Researcher: The target is Cupin, from Betaproteobacteria.

Target sequence: MTTQGFVASHAKDARFERGLRSFFEYRDLGIHEATQGRVAAHVIRAAGGAAFLSQPHLHRTAFQLVYVLKGWIEFEYEGQGVVRLEAGSCVYQPPGIRHQELGHSDNVELFEVVLPGDFKTEEVSSVNP

Starting binder: QWLTDEELHARLLRTIAERERRVAEAAAAGGPAGEDFYSEYAYRLRRSRRFLERVEERMRRRQ

Here is the predicted structure of the unmutated complex.
Amino acid sequence: MTTQGFVASHAKDARFERGLRSFFEYRDLGIHEATQGRVAAHVIRAAGGAAFLSQPHLHRTAFQLVYVLKGWIEFEYEGQGVVRLEAGSCVYQPPGIRHQELGHSDNVELFEVVLPGDFKTEEVSSVNP
Amino acid sequence: QWLTDEELHARLLRTIAERERRVAEAAAAGGPAGEDFYSEYAYRLRRSRRFLERVEERMRRRQ
Repeated sequence: MTTQGFVASHAKDARFERGLRSFFEYRDLGIHEATQGRVAAHVIRAAGGAAFLSQPHLHRTAFQLVYVLKGWIEFEYEGQGVVRLEAGSCVYQPPGIRHQELGHSDNVELFEVVLPGDFKTEEVSSVNP
Repeated sequence: QWLTDEELHARLLRTIAERERRVAEAAAAGGPAGEDFYSEYAYRLRRSRRFLERVEERMRRRQ
């Protein structure tokens, strides 16, 4: 019965979910369940009406990729300075790299893939220690 | 290596407990920065709970 791990997610059926008063909303692409948590993948977009706030943090990942589908987003990365990502841009965020979002356009949409799908995020005091 | 439903169920319960703790910490901390950081955790908690429901339903059907 089981074709383990196969999933297809179509934009026409997309559902976006917000966190509590988040400035982003998330469309789950089904990868997390299909891989038993080994991988998570989302389309992430700006949520209207929420105030932008961010702080320096890092993720305990083995792999994290962000590809910009629409608009722009700007990060400061440890050792790299300020990086502005626009539609068509892709960034690989190495395990544990400290970073902070500096801003995004109202229409930003991102595609994200992360391993493991259930990673930890840690707040840090600054992007550059 | 893929987990059995029983192993996956146990792991999901641990993941959910951890996420509930993080969400509660965010709620207690308050403020805009706390809300931003832990809003993603609230989403991930809901994702894990839906996954747990599907695993539990499958286990019941095998009984």

Modeller: All structures and binding effects here are computed predictions, not measurements.

Researcher: What does Q1L/R11K/R47L do? Binder Q1 and R11 hydrogen-bond to target R38 and Q36, while R47 engages target H32, H42, G117 and D118.

Modeller: Predicted binding is weaker. L1 and K11 keep their bonds, but L47 only rests against target D28, so losing arginine's hydrogen bonds and D118 salt bridge probably matters.

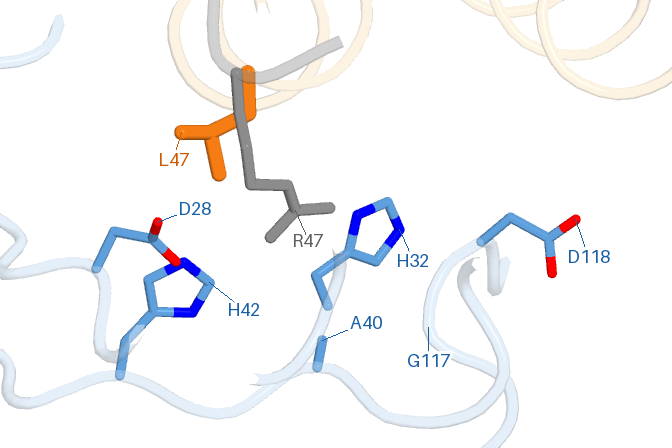
R47L beside target H32 and D118, with the old side chain gray, the new orange and target residues blue. The close-ups each come from a single predicted structure, whose polar contacts are dashed; the description keeps to bonds found in a majority of the models.

Researcher: And Y43W/R54I/R58Y? Binder Y43 sits against target E17, Y26 and H42, R54 pairs with target E33, and R58 has no steady partner.

Modeller: It ranks far lower than the start. The binder cannot be placed reliably, so contacts offer no explanation.

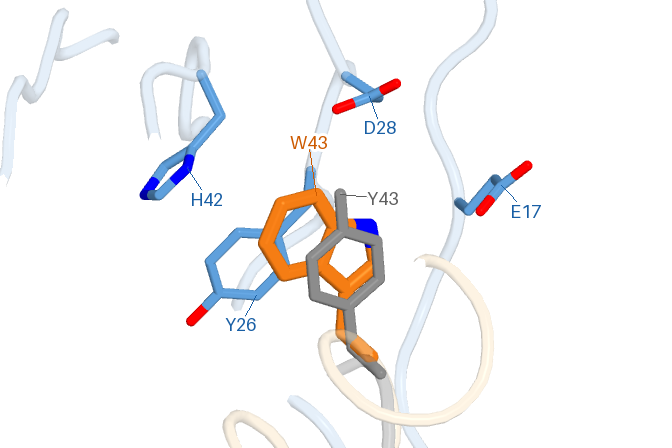
Y43W near target E17, Y26 and H42.

Researcher: What about S39K/R54D? Binder S39 hydrogen-bonds to the target's L20 backbone, and R54 pairs with its E33.

Modeller: Predicted binding is much weaker. K39 touches target R21 and S22 without that bond, and D54 puts a negative charge beside E33, probably turning attraction into repulsion.

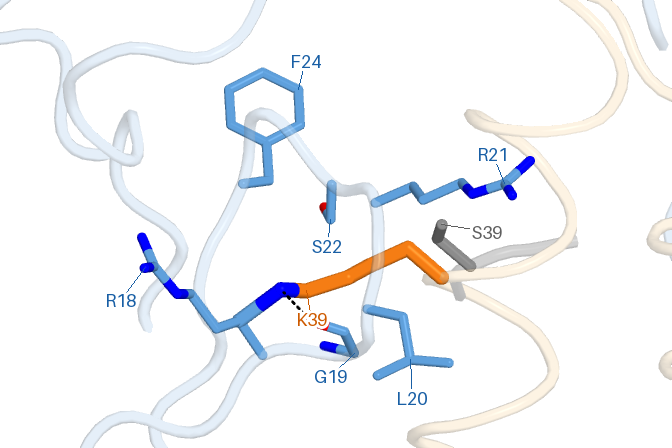
S39K near target L20, R21 and S22.

Researcher: R22T/R44V/R47T? These binder arginines respectively graze target T121, bond to its F119 backbone and pair with its D118.

Modeller: The design ranks lower. T22 and T47 lack steady partners and V44 only brushes target G117, suggesting these side chains are too short.

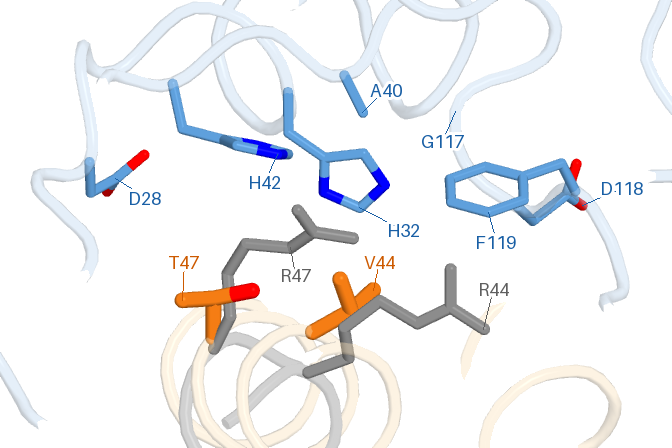
R47T/R44V near target D118 and F119.

Researcher: How does E40D/R46E/F51W fare? Binder E40 touches target Y26, R46 pairs with target E17, and F51 covers target H32, E33 and Q36.

Modeller: Predicted binding is about unchanged. D40 grazes Y26 and E46 disengages, but W51 covers the same patch, which apparently accepts a larger ring.

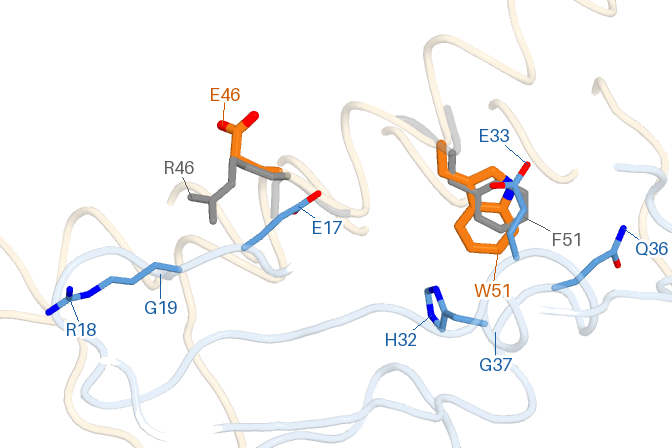
F51W/R46E near target E17, H32 and E33.

Researcher: And Y43F/R44G/R54Y? The original binder residues make polar contacts with target H42, F119 and E33, respectively.

Modeller: These are predicted to diminish binding. F43 still packs but lacks the hydrogen-bonding hydroxyl, G44 loses contact, and Y54 moves to target M1. Any of those losses could contribute, and glycine may also loosen the helix.

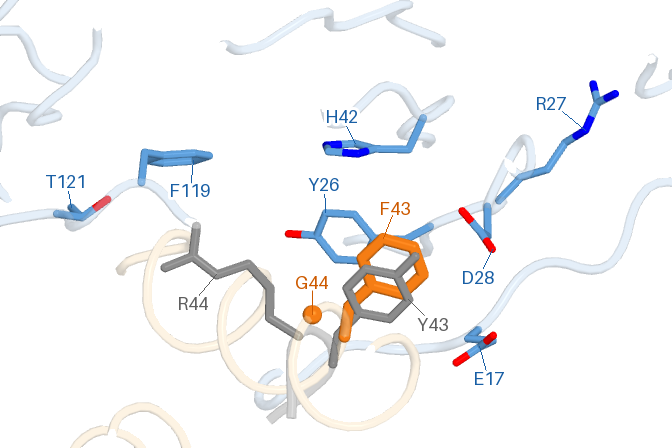
Y43F/R44G near target H42 and F119.

Researcher: What of W2F/F37Y/R47M? Binder W2 lies along target A34, T35, Q36 and R38, F37 against target H57, T121 and E123, and R47 pairs with target D118.

Modeller: It ranks lower. F2 only skims the target, Y37 meets target Q55 and E123, and M47 touches target H32 and H42 without polar bonds. Both looser packing and lost charge are plausible causes.

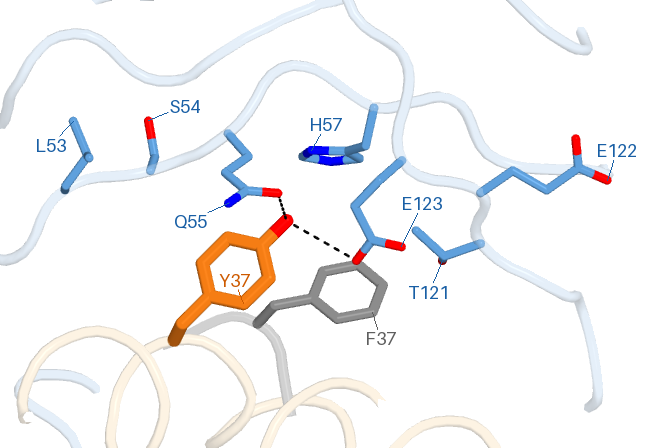
F37Y near target Q55, H57 and E123.

Researcher: F37L/Y43K/F51I? These rings on the binder's second helix cover target patches around T121, H42 and H32.

Modeller: Predicted binding is far weaker, and the binder shifts. L37 disengages, K43 keeps only target Y26, and I51 only target E33. The rings together probably seat the helix.

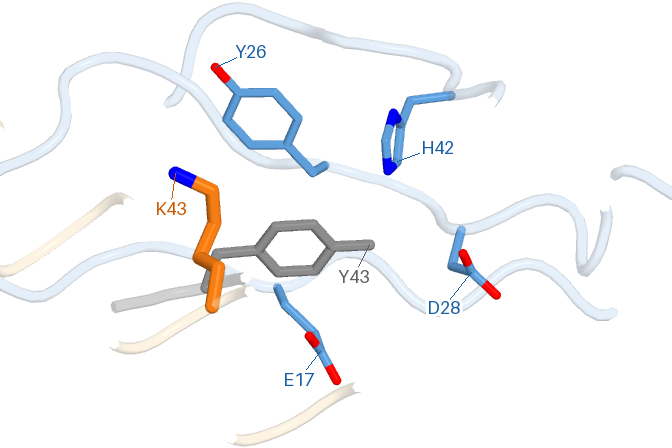
Y43K near target Y26 and H42.

Researcher: How about R11H/D36P/F37S? Binder R11 bonds to target Q36, D36 grazes target F23, L53 and S54, and F37 covers the target's T121 patch.

Modeller: This ranks lower. H11 loses contact, P36 meets target E123, and S37 hardly reaches it. Serine probably cannot replace the ring's packing, though that effect isn't isolated.

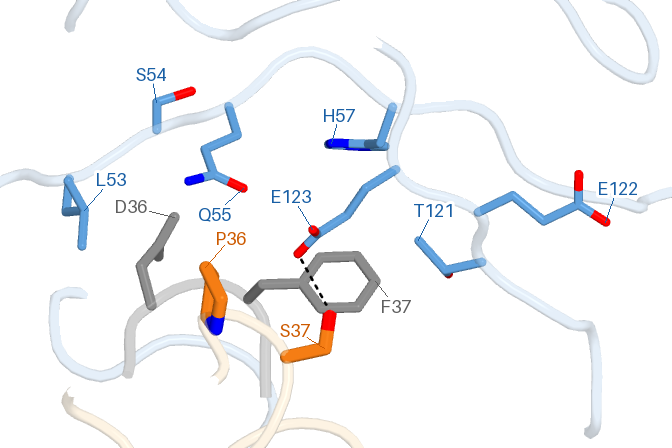
F37S/D36P near target T121 and E123.

Researcher: L3F/E40K/R47I? Binder L3 bonds through its backbone to target Q36, E40 touches target Y26, and R47 pairs with target D118.

Modeller: Weaker binding is predicted. F3 adds contacts, K40 skims the surface, and I47 lies against target D28 and H32. Hydrophobic packing again seems a poor substitute for arginine's polar bonds.

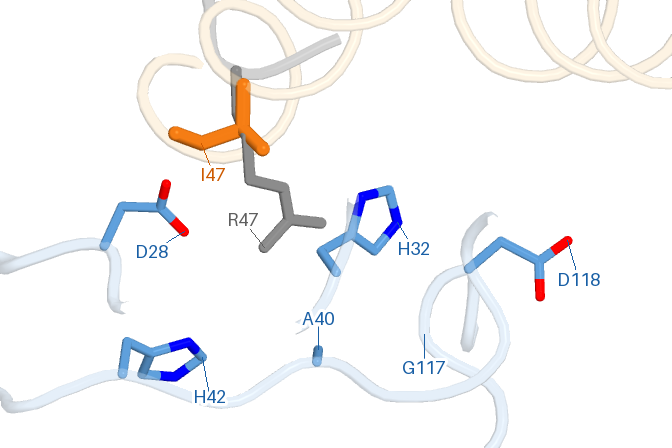
R47I near target D28, H32 and D118.

Researcher: What about Q1M/R47M? Binder Q1's backbone bonds to target R38, and R47 reaches the target's H32, H42, G117 and D118.

Modeller: It ranks lower. Binder M1 keeps the backbone bond, while M47 only brushes target E17 and D28, pointing more directly to the missing arginine.

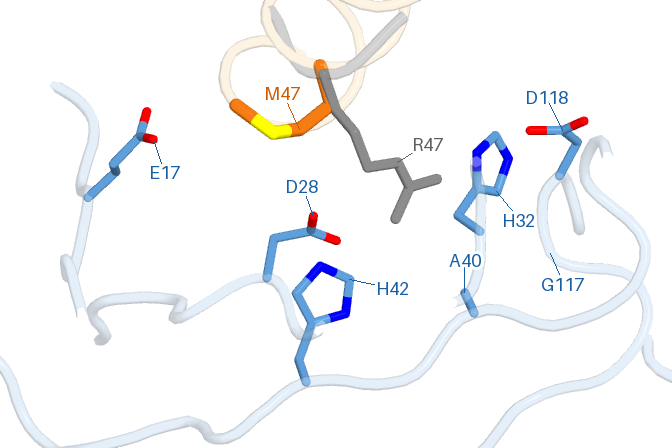
R47M near target E17, D28 and D118.

Researcher: And D36E/S39A/F51M? Binder D36 grazes target S54, S39 bonds to target L20, and F51 covers target H32, E33 and Q36.

Modeller: The combination is predicted to diminish binding. E36 and A39 make only glancing contacts, and M51 retains just E33. That patch may need a ring's breadth.

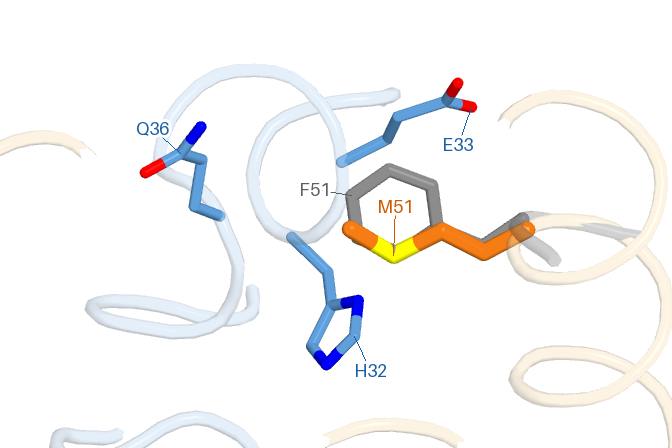
F51M near target H32, E33 and Q36.

Researcher: R19F/S39A/F51Y? Binder R19, on the first helix, brushes target D118 and F119, S39 bonds to target L20, and F51 covers the target's H32 patch.

Modeller: Predicted binding is stronger, so this replaces the start as the running best. F19 rests on target D118 and A39 on target S22. Y51 preserves the ring's packing and adds a hydrogen bond to the target's E33 backbone. That plausibly helps, although no mutation can take sole credit.

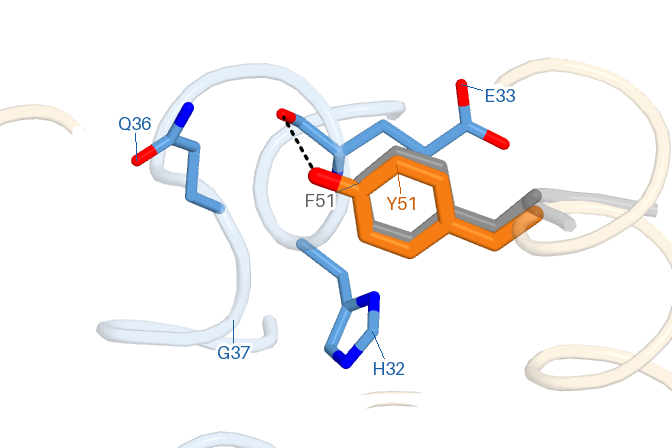
F51Y near target H32, E33 and Q36.

Researcher: From there, A39F/Y41F/R58Q? Binder A39 touches target S22, Y41 bonds to the target's T121 backbone, and R58 has no steady partner.

Modeller: It ranks lower than the running best. F39 still touches S22, Q58 grazes target M1, and F41 disengages. The missing hydroxyl may be responsible, or the first helix's lost packing against target D118.

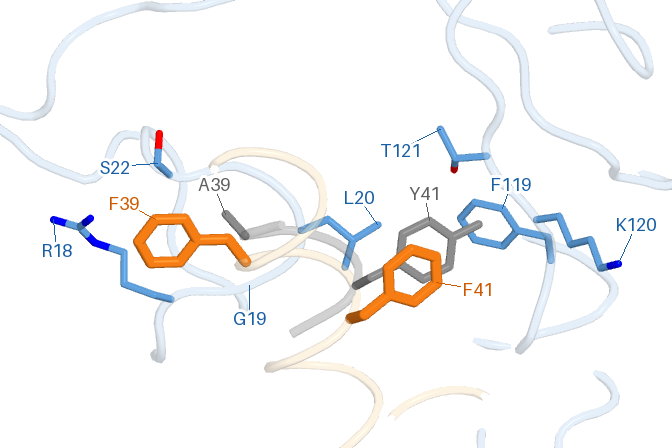
A39F/Y41F near target S22 and T121.

Researcher: What does D36E/R44K do? In the running best, binder D36 and R44 bond to the backbones of target Q55 and F119.

Modeller: It is predicted to boost binding and becomes the running best. Both bonds survive, and E36 adds packing against target S54. Glutamate's extra reach may help while lysine fills arginine's role, but their effects aren't separated.

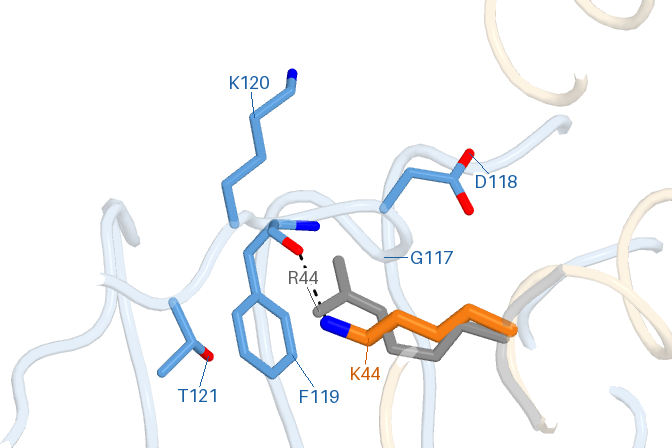
R44K near target F119 and K120.

Researcher: And R11Y/P32V/R47T? Binder R11 bonds to target Q36, P32 touches target L53, and R47 engages target H32, G117 and D118.

Modeller: This ranks much lower. Y11 bonds to D118 and V32 spreads onto target S54 and Q55, but T47 has no steady partner. The new contacts apparently cannot offset those lost.

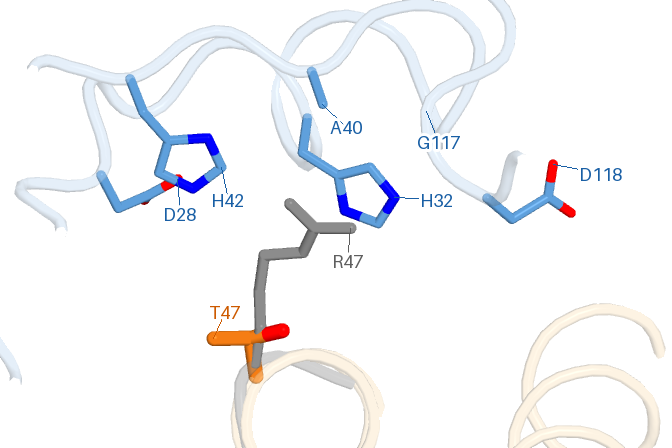
R47T near target H32, G117 and D118.

Researcher: How about R11Q/R22D? Binder R11 bonds to target Q36, while R22 now touches target K120 and bonds to its T121 backbone.

Modeller: The ranking is about level, so neither is kept. Q11 only brushes Q36, while D22 forms a salt bridge with K120. That gain may balance the lost hydrogen bonds.

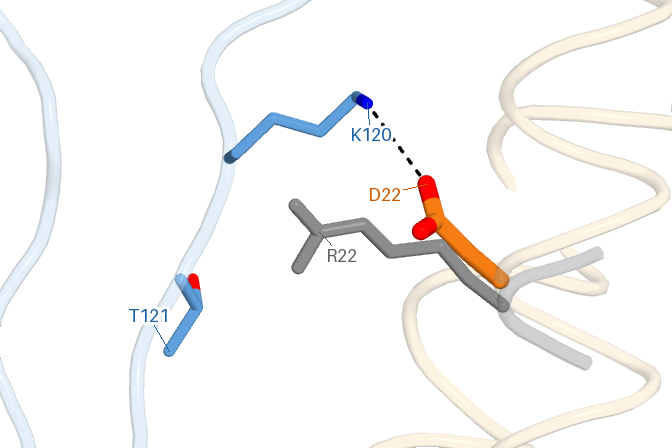
R22D near target K120 and T121.

Researcher: R11Q/R22D/A39I? Binder R11 and R22 start with those same contacts, and A39 touches target S22.

Modeller: Predicted binding is again similar, and the running best stands. Q11 disengages, D22 pairs with target K120, and I39 meets target R21, apparently trading one loop contact for another.

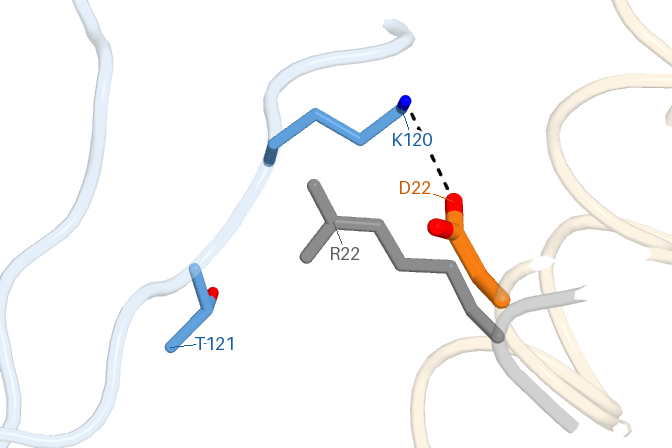
R22D beside target K120 and T121.

Researcher: And R11Q/R22D/A29K? Binder R11 contacts target Q36, R22 target K120 and T121, and A29, on the first helix, has no steady partner.

Modeller: It ranks higher and becomes the running best. Q11 grazes Q36, D22 pairs with K120, and K29 forms a new salt bridge with target E123. Since R11Q/R22D alone was neutral, A29K likely supplies the gain by reaching an acidic residue that alanine cannot.

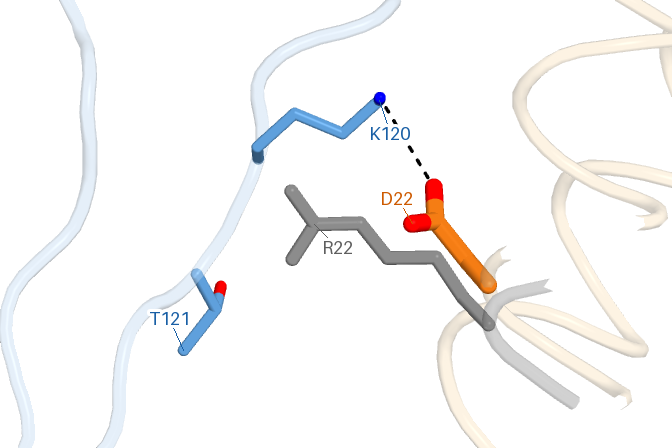
R22D with target K120 and T121.

Researcher: Which design is best overall?

Modeller: The one carrying R11Q/R19F/R22D/A29K/D36E/S39A/R44K/F51Y. It ranks far higher than the start, with a confidently predicted interface.

Its sequence: QWLTDEELHAQLLRTIAEFERDVAEAAAKGGPAGEEFYAEYAYKLRRSRRYLERVEERMRRRQ

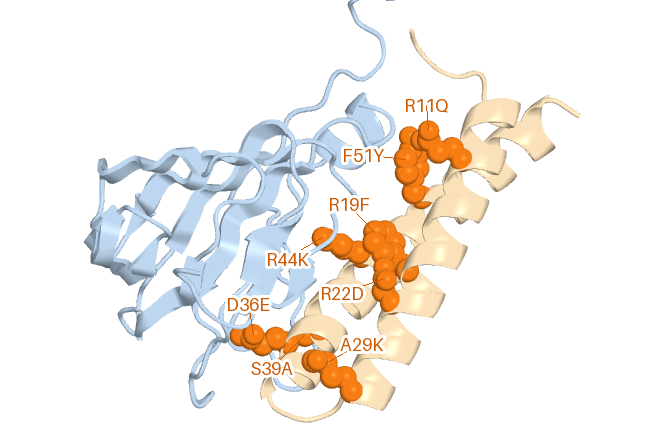
The final complex, with the target pale blue, the binder pale orange and side chains that differ from the start as orange spheres.

Researcher: What does this target want from a binder?

Modeller: The predictions favor aromatic rings along the binder's second helix: F37 on target T121 to E123, Y43 on target E17, Y26 and H42, and Y51 on target H32, E33 and Q36. Binder tyrosines 41, 43 and 51 also hydrogen-bond to target T121, H42 and E33, while binder W2 covers target A34 to Q36.

They also favor complementary charges, especially binder R47 against target D118, since every design replacing it ranks lower. Binder R54 and K29 meet the target's acidic E33 and E123, and binder E18 and D22 its basic K120. Binder position 44 suits a long basic side chain reaching the target's F119 backbone.

The predictions argue against uncharged residues at binder position 47, short ones at 44, an acid at 54, and stripping the interface's rings or tyrosine hydroxyls. Most mutations come in groups, so these preferences remain inferences.